The target is the ParB-like nuclease domain protein from Planctomycetia.

Target sequence: MTQRIDRTTQRVGDRYHVWHTPRLWEQTKDYPVVEVEIASLKHLDVVCWFRDSHPATLRNVAAHFVRMQEADERIPILLDPNGQIFDGAHRVAEAMAAGKTTIRAVQLRRVPPPDEVVDSID

Starting binder sequence: EVEVFNIKKYGYLGVNYKKYFGMFYIDDIDKESVERNFSEDLSVSVKKLSDDEVEVTIKEKKDGKEKTKTKKFKIEKLKQ

All structures and binding effects described here are computed, not measured.

## Design 1

On the binder's first strand, F5 rests against target R74 and I75, while binder I7, in the next loop, meets I75. Should F5→I + I7→T be considered a downgrade from the starting design?

Prediction: No, essentially a lateral move, so neither mutation is kept. Isoleucine retains phenylalanine's contacts, while threonine only grazes I75. New salt bridges (binder E3 to target R74, binder K9 to target E70) and a hydrogen bond from binder Y12 to target D6 may offset the lost packing.

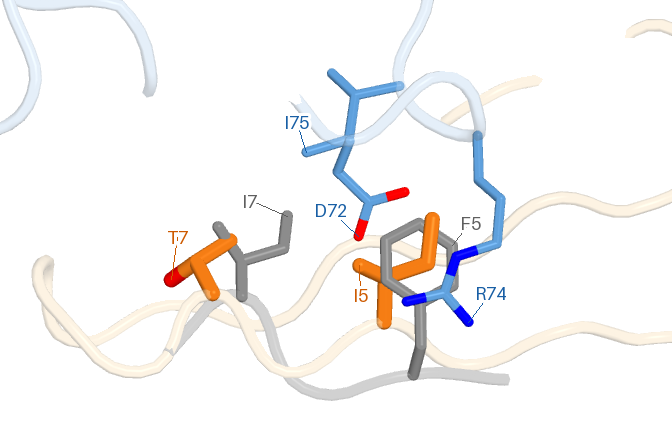
F5→I + I7→T beside target D72, R74 and I75, with old side chains gray, new ones orange and target residues blue. These views use one predicted model apiece and draw its polar contacts as dashes; the description keeps to bonds found in a majority of the models.

## Design 2

Binder N16, on the second strand, hydrogen-bonds to target R104 and the backbone of R74. Binder K79 has no stable target contact. What does N16→W + K79→I do to the predicted strength of the complex?

Prediction: It weakens it, and no reliable binding arrangement emerges. Bulky tryptophan probably cannot reproduce the hydrogen bonds of asparagine's small amide, though K79→I may also contribute.

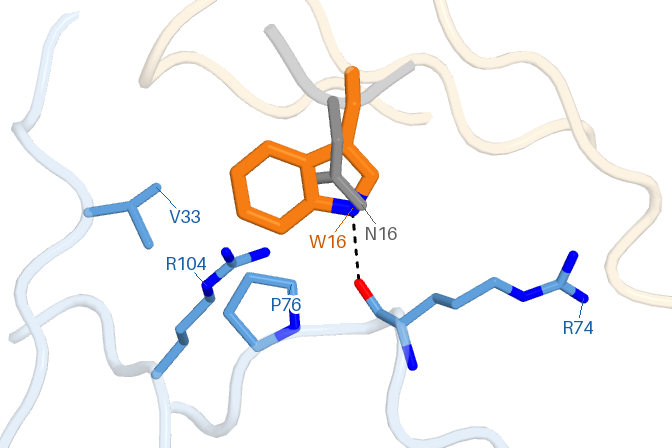
N16→W with target V33, R74, P76 and R104.

## Design 3

Binder Y12, on the second strand, lies against target P22, and binder K19, in a loop, forms a backbone-to-backbone hydrogen bond with target V33. How does Y12→F + K19→S compare with the current lead?

Prediction: It probably underperforms the lead, and its placement is uncertain. The old contacts do not explain this, since phenylalanine keeps the ring and serine keeps the backbone groups.

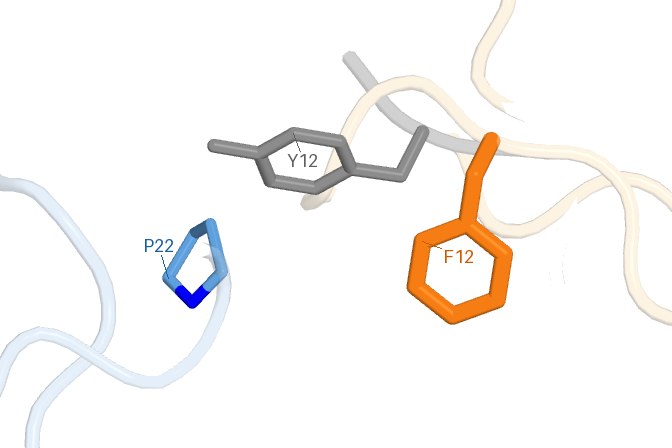
Y12→F with target P22.

## Design 4

Binder K9, in a loop, only brushes target R4, whereas binder N16 hydrogen-bonds to target R74 and R104. Is K9→A + N16→F a gain or a loss for binding?

Prediction: Seemingly a loss, with no dependable model of the complex. Phenylalanine's side chain cannot replace those hydrogen bonds. Both aromatic replacements suggest that position 16 suits a small polar residue, although neither is tested alone.

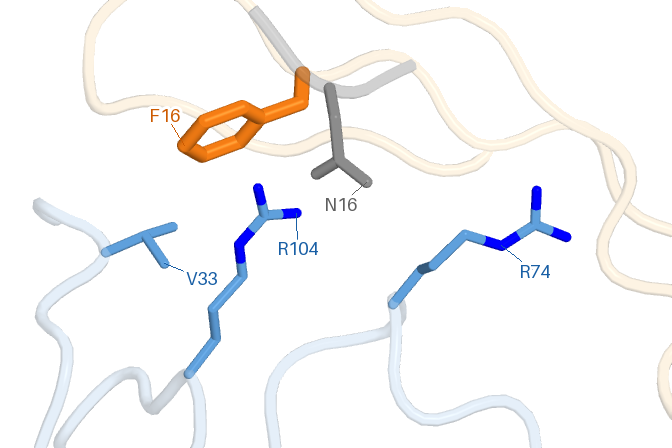
N16→F with target V33, R74 and R104.

## Design 5

Binder F5 covers target R74 and I75, and its strand neighbor N6 makes glancing contact with R74. Would F5→D + N6→Q be a gain or a loss for binding?

Prediction: A large loss, leaving the binder without a convincing position. Aspartate might seem a good partner for arginine, but burying a charge against I75 is probably costly. The share due to N6→Q is unknown.

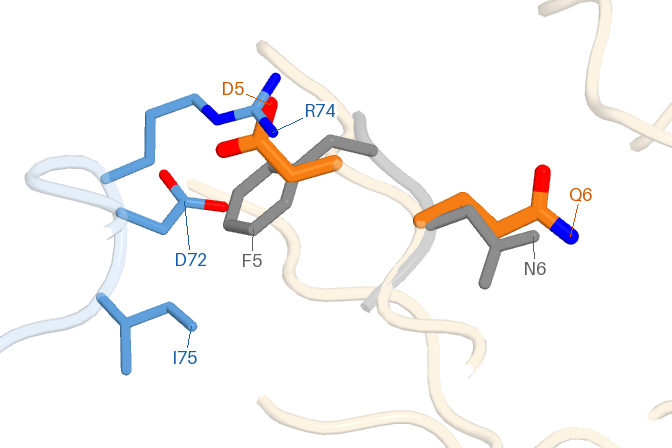
F5→D + N6→Q laid onto the earlier design's pose, with target D72, R74 and I75.

## Design 6

The ring of binder F5 sits against target R74 and I75. With F5→N alone, is the binder expected to hold the target more tightly than the current lead does?

Prediction: No, far less tightly, and the docking becomes unreliable. Asparagine is uncharged, so even a neutral polar group does poorly here. The likely cause is the loss of nonpolar surface against I75 and the long arm of R74.

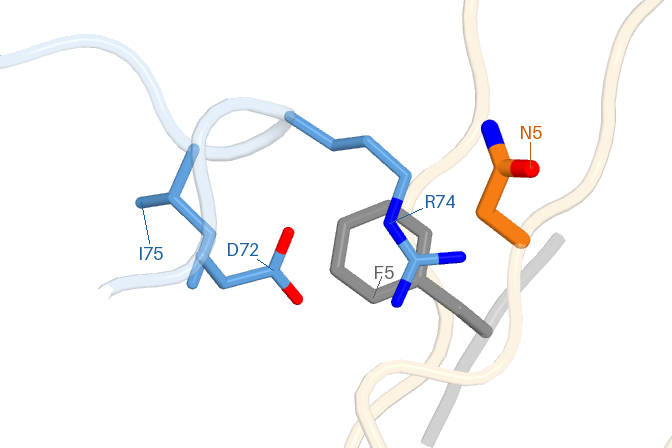
F5→N with target D72, R74 and I75.

## Design 7

Neither binder Y25, on the third strand, nor binder D30, in the first helix, keeps steady contact with the target. Should Y25→S + D30→E be considered a downgrade from the current lead?

Prediction: No, an upgrade, and this becomes the current lead. The new residues also stay clear of the target, but binder Y20 now meets target D30 and Y31, and binder M23 reaches target P22. The pair may act indirectly, by changing how the third strand settles.

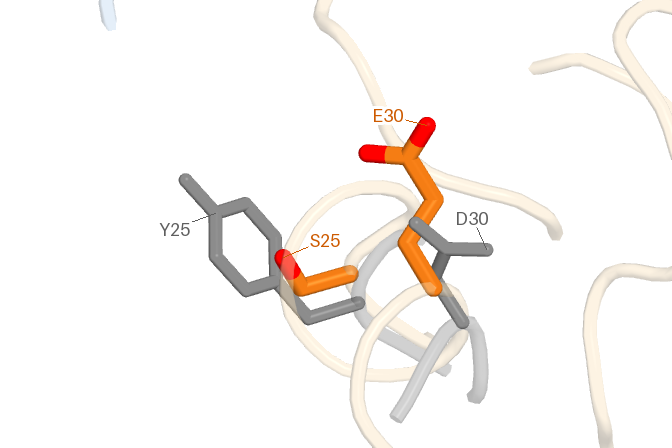
Y25→S + D30→E, with no target residue close enough to be drawn.

## Design 8

Binder G11, in a loop, just skims target Q3, and binder R36, on the fourth strand, forms a salt bridge with target E26. What does G11→P + R36→K do to the predicted strength of the complex?

Prediction: It weakens it greatly, and no trustworthy arrangement is found. Lysine preserves the positive charge and glycine makes little contact, so the contacts offer no explanation. Neither mutation can be blamed individually.

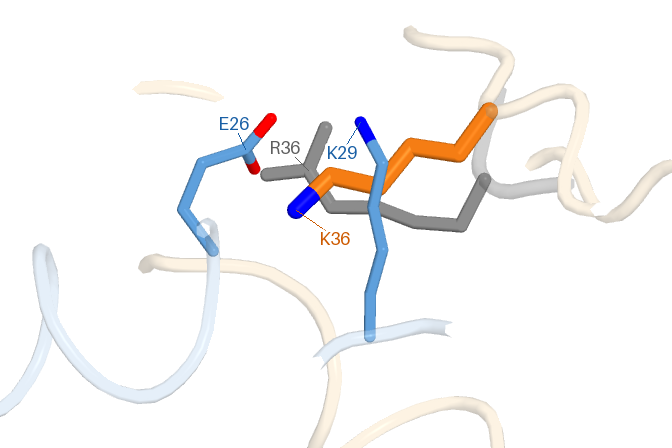
R36→K laid onto the earlier design's pose, with target E26 and K29.

## Design 9

On the third strand, binder F21 nestles against target W25, I75 and P76, while binder M23 touches target P22 and W25. How does F21→T + M23→D compare with the current lead?

Prediction: It probably underperforms by a wide margin, with no well-defined complex. This part of the target is hydrophobic, and a small polar residue paired with a charged one likely covers it poorly.

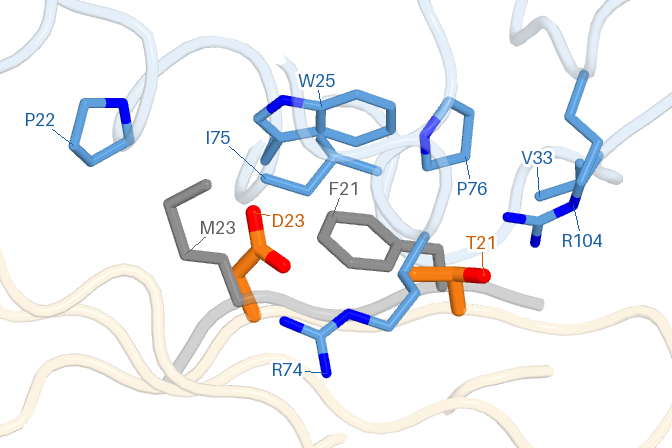
F21→T + M23→D laid onto the earlier design's pose, with target P22, W25, V33, R74, I75, P76 and R104.

## Design 10

Binder R36 pairs with target E26, while binder K71, on the seventh strand, has no lasting target contact. Is R36→K + K71→Y a gain or a loss for binding?

Prediction: Seemingly a gain, and both mutations enter the current lead. Binder K36 keeps the salt bridge and also leans on target K29. Binder Y71 stays off the interface, and binder M23 loses touch with target P22. Lysine's flexible chain may suit the space between E26 and K29, but the credit cannot be divided between the mutations.

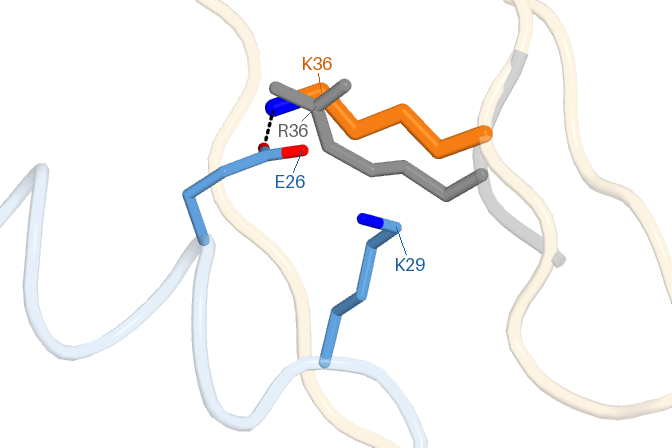
R36→K with target E26 and K29.

## Design 11

Binder F21 fits against target W25, I75 and P76, whereas binder K31, in the first helix, makes no steady contact. Would F21→W + K31→S be a gain or a loss for binding?

Prediction: A loss. Tryptophan meets the same target residues and serine stays away from the interface, but binder Y10 no longer presses against target D6. The larger ring may nudge the binder out of its best fit, though an effect of K31→S cannot be excluded.

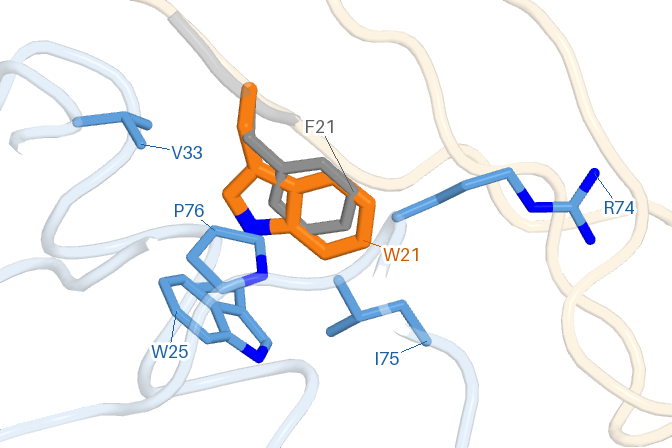
F21→W with target W25, V33, R74, I75 and P76.

## Design 12

Binder F5 contacts target R74 and I75, and binder Y10, in a loop, both touches and hydrogen-bonds to target D6. Is the F5→Q + Y10→H variant expected to bind more tightly than the current lead?

Prediction: No, far less tightly. Histidine preserves the contacts with D6. Glutamine stays against R74 and adds a hydrogen bond to its backbone, but loses I75, while binder E3 slips off R74. A new hydrogen bond apparently cannot make up for lost hydrophobic packing, although Y10→H may share responsibility.

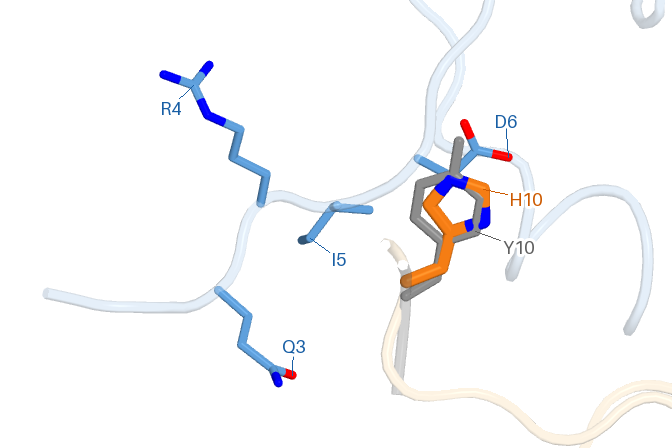
Y10→H with target Q3, R4, I5 and D6.

## Design 13

Binder F5 spans target R74 and I75. Should F5→A be considered a downgrade from the current lead?

Prediction: Yes, a steep downgrade, with no settled position on the target. Alanine removes the ring without adding polarity, so this single mutation suggests that the site needs bulk as well as nonpolar character.

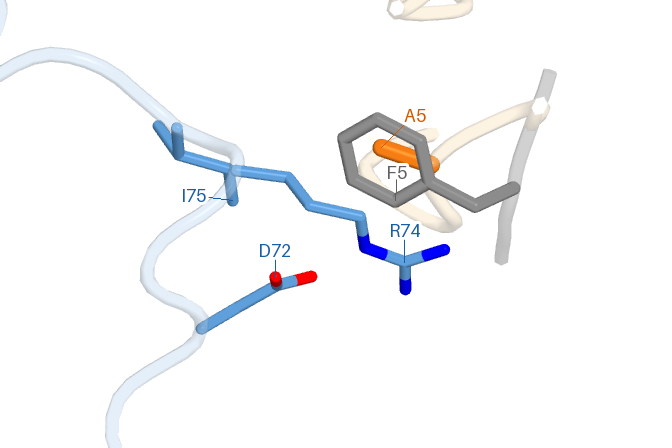
F5→A with target D72, R74 and I75.

## Design 14

On the first strand, binder E3 lies along target R74, and binder F5 meets both R74 and I75. What does E3→K + F5→M do to the predicted strength of the complex?

Prediction: It weakens it sharply, and the binder's placement is doubtful. Lysine brings a positive charge toward R74, which may repel it. Methionine is large and nonpolar but more flexible than a ring, so either mutation could be at fault.

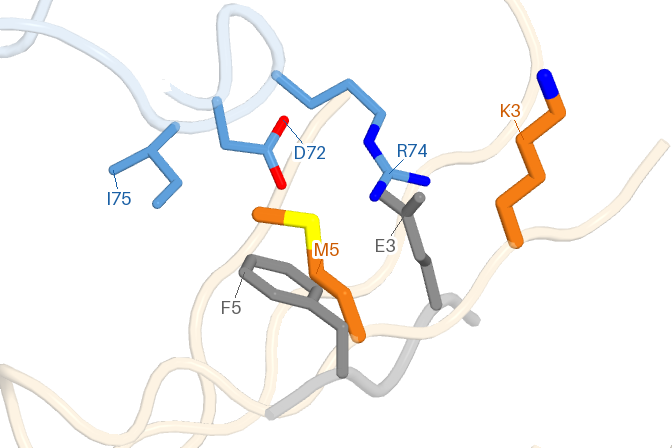
E3→K + F5→M with target D72, R74 and I75.

## Design 15

Binder F5 and F21 share target I75, with F5 also touching target R74 and F21 touching target W25 and P76. How does F5→V + F21→G compare with the current lead?

Prediction: It probably falls far short, and no credible complex forms in the model. Removing both rings likely leaves the hydrophobic patch around I75 poorly covered. Glycine may also destabilize the strand, so this says little about valine alone.

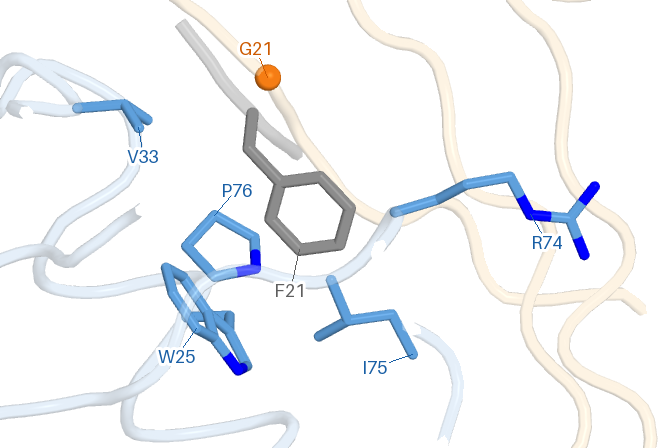
F21→G laid onto the earlier design's pose, with target W25, V33, R74, I75 and P76.

## Design 16

In the current lead, binder G11 sits in the loop before the second strand, without steady target contact. Is G11→P a gain or a loss for binding?

Prediction: Seemingly a gain, and it joins the current lead. Proline only grazes target R4, but binder K8 gains a salt bridge with target E70. A stiffer loop may position its neighbors better. Design 8 fares badly with the same proline and K36 but without Y71, so context appears to matter in a way the contacts do not explain.

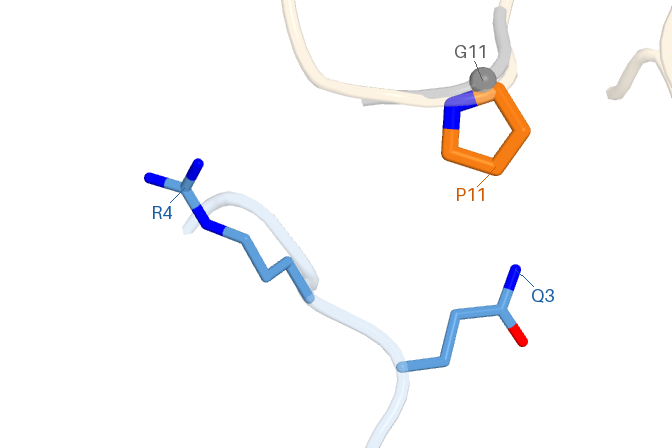
G11→P with target Q3 and R4.

## Design 17

Binder Y10 lies across target R4, I5 and D6 and hydrogen-bonds to D6, while binder P11 lightly touches R4. Would Y10→R + P11→V be a gain or a loss for binding?

Prediction: A heavy loss, with no reliable docking. Arginine could pair with D6, but it gives up the aromatic ring and brings a like charge near R4. Valine also removes proline's restraint on the loop, and either change may matter.

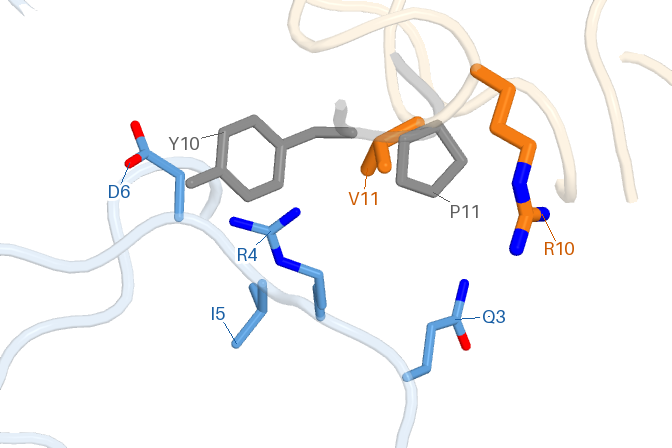
Y10→R + P11→V laid onto the earlier design's pose, with target Q3, R4, I5 and D6.

## Design 18

Binder F21 contacts target W25, I75 and P76, and binder F38, on the fourth strand, rests on target K29. Is the F21→M + F38→M variant expected to bind more tightly than the current lead?

Prediction: No, much less tightly, and its position cannot be pinned down. Both sites remain hydrophobic, so flat, rigid rings may matter for at least one of them.

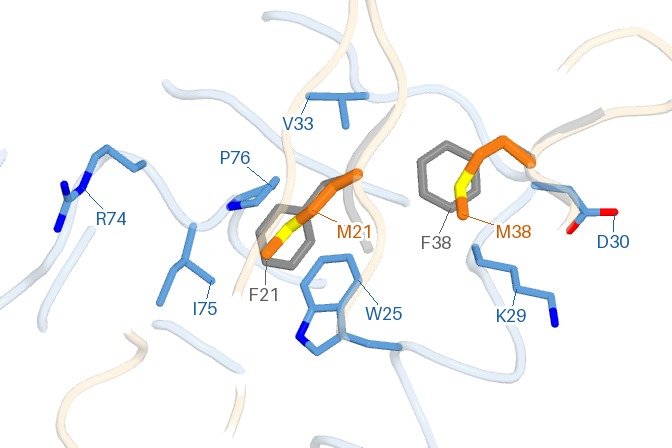
F21→M + F38→M laid onto the earlier design's pose, with target W25, K29, D30, V33, R74, I75 and P76.

## What the predictions favor

The best overall is design 16, which carries G11→P + Y25→S + D30→E + R36→K + K71→Y. It is predicted to bind far better than the starting design, with a confidently modelled interface.

Final binder sequence: EVEVFNIKKYPYLGVNYKKYFGMFSIDDIEKESVEKNFSEDLSVSVKKLSDDEVEVTIKEKKDGKEKTKTYKFKIEKLKQ

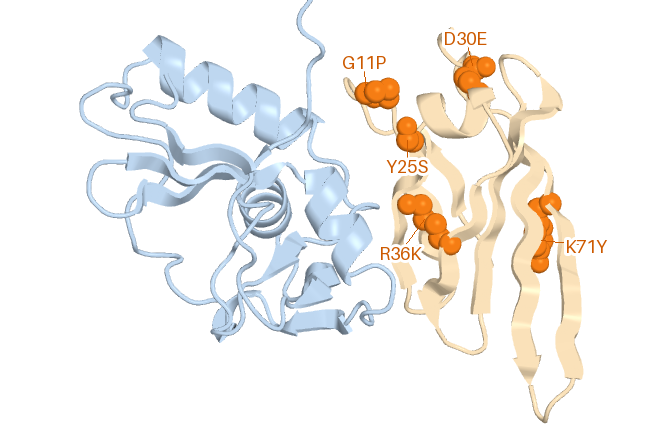
The whole final complex, with the target pale blue, the binder pale orange and side chains that differ from the start shown as orange spheres.

The predictions favor a hydrophobic center, with binder F5, I7, F21 and M23 covering target P22, W25, I75, P76 and the arm of R74. Position 5 needs a bulky nonpolar side chain: phenylalanine serves, and isoleucine holds level when paired with I7→T. At position 21, phenylalanine fares best, though every alternative comes with a second mutation.

Around this center, the favored binder keeps rings at its edges: Y10 on target R4, I5 and D6, Y12 on target P22, Y20 on target D30 and Y31, and F38 on target K29. Binder N16 offers a small amide to target R104 and the backbone of R74, and the backbone of binder K19 pairs with target V33. Binder K8 and K9 answer the negative charge of target E70, as binder K36 does for target E26. Proline at binder position 11 helps in this setting.

The predictions argue against small or polar residues at binder position 5 and, less certainly, against aromatics at 16, replacing the ring at 21, or positive charge at 3 and 10. They favor preserving the hydrophobic center while refining the loops, charged edges and residues outside the interface.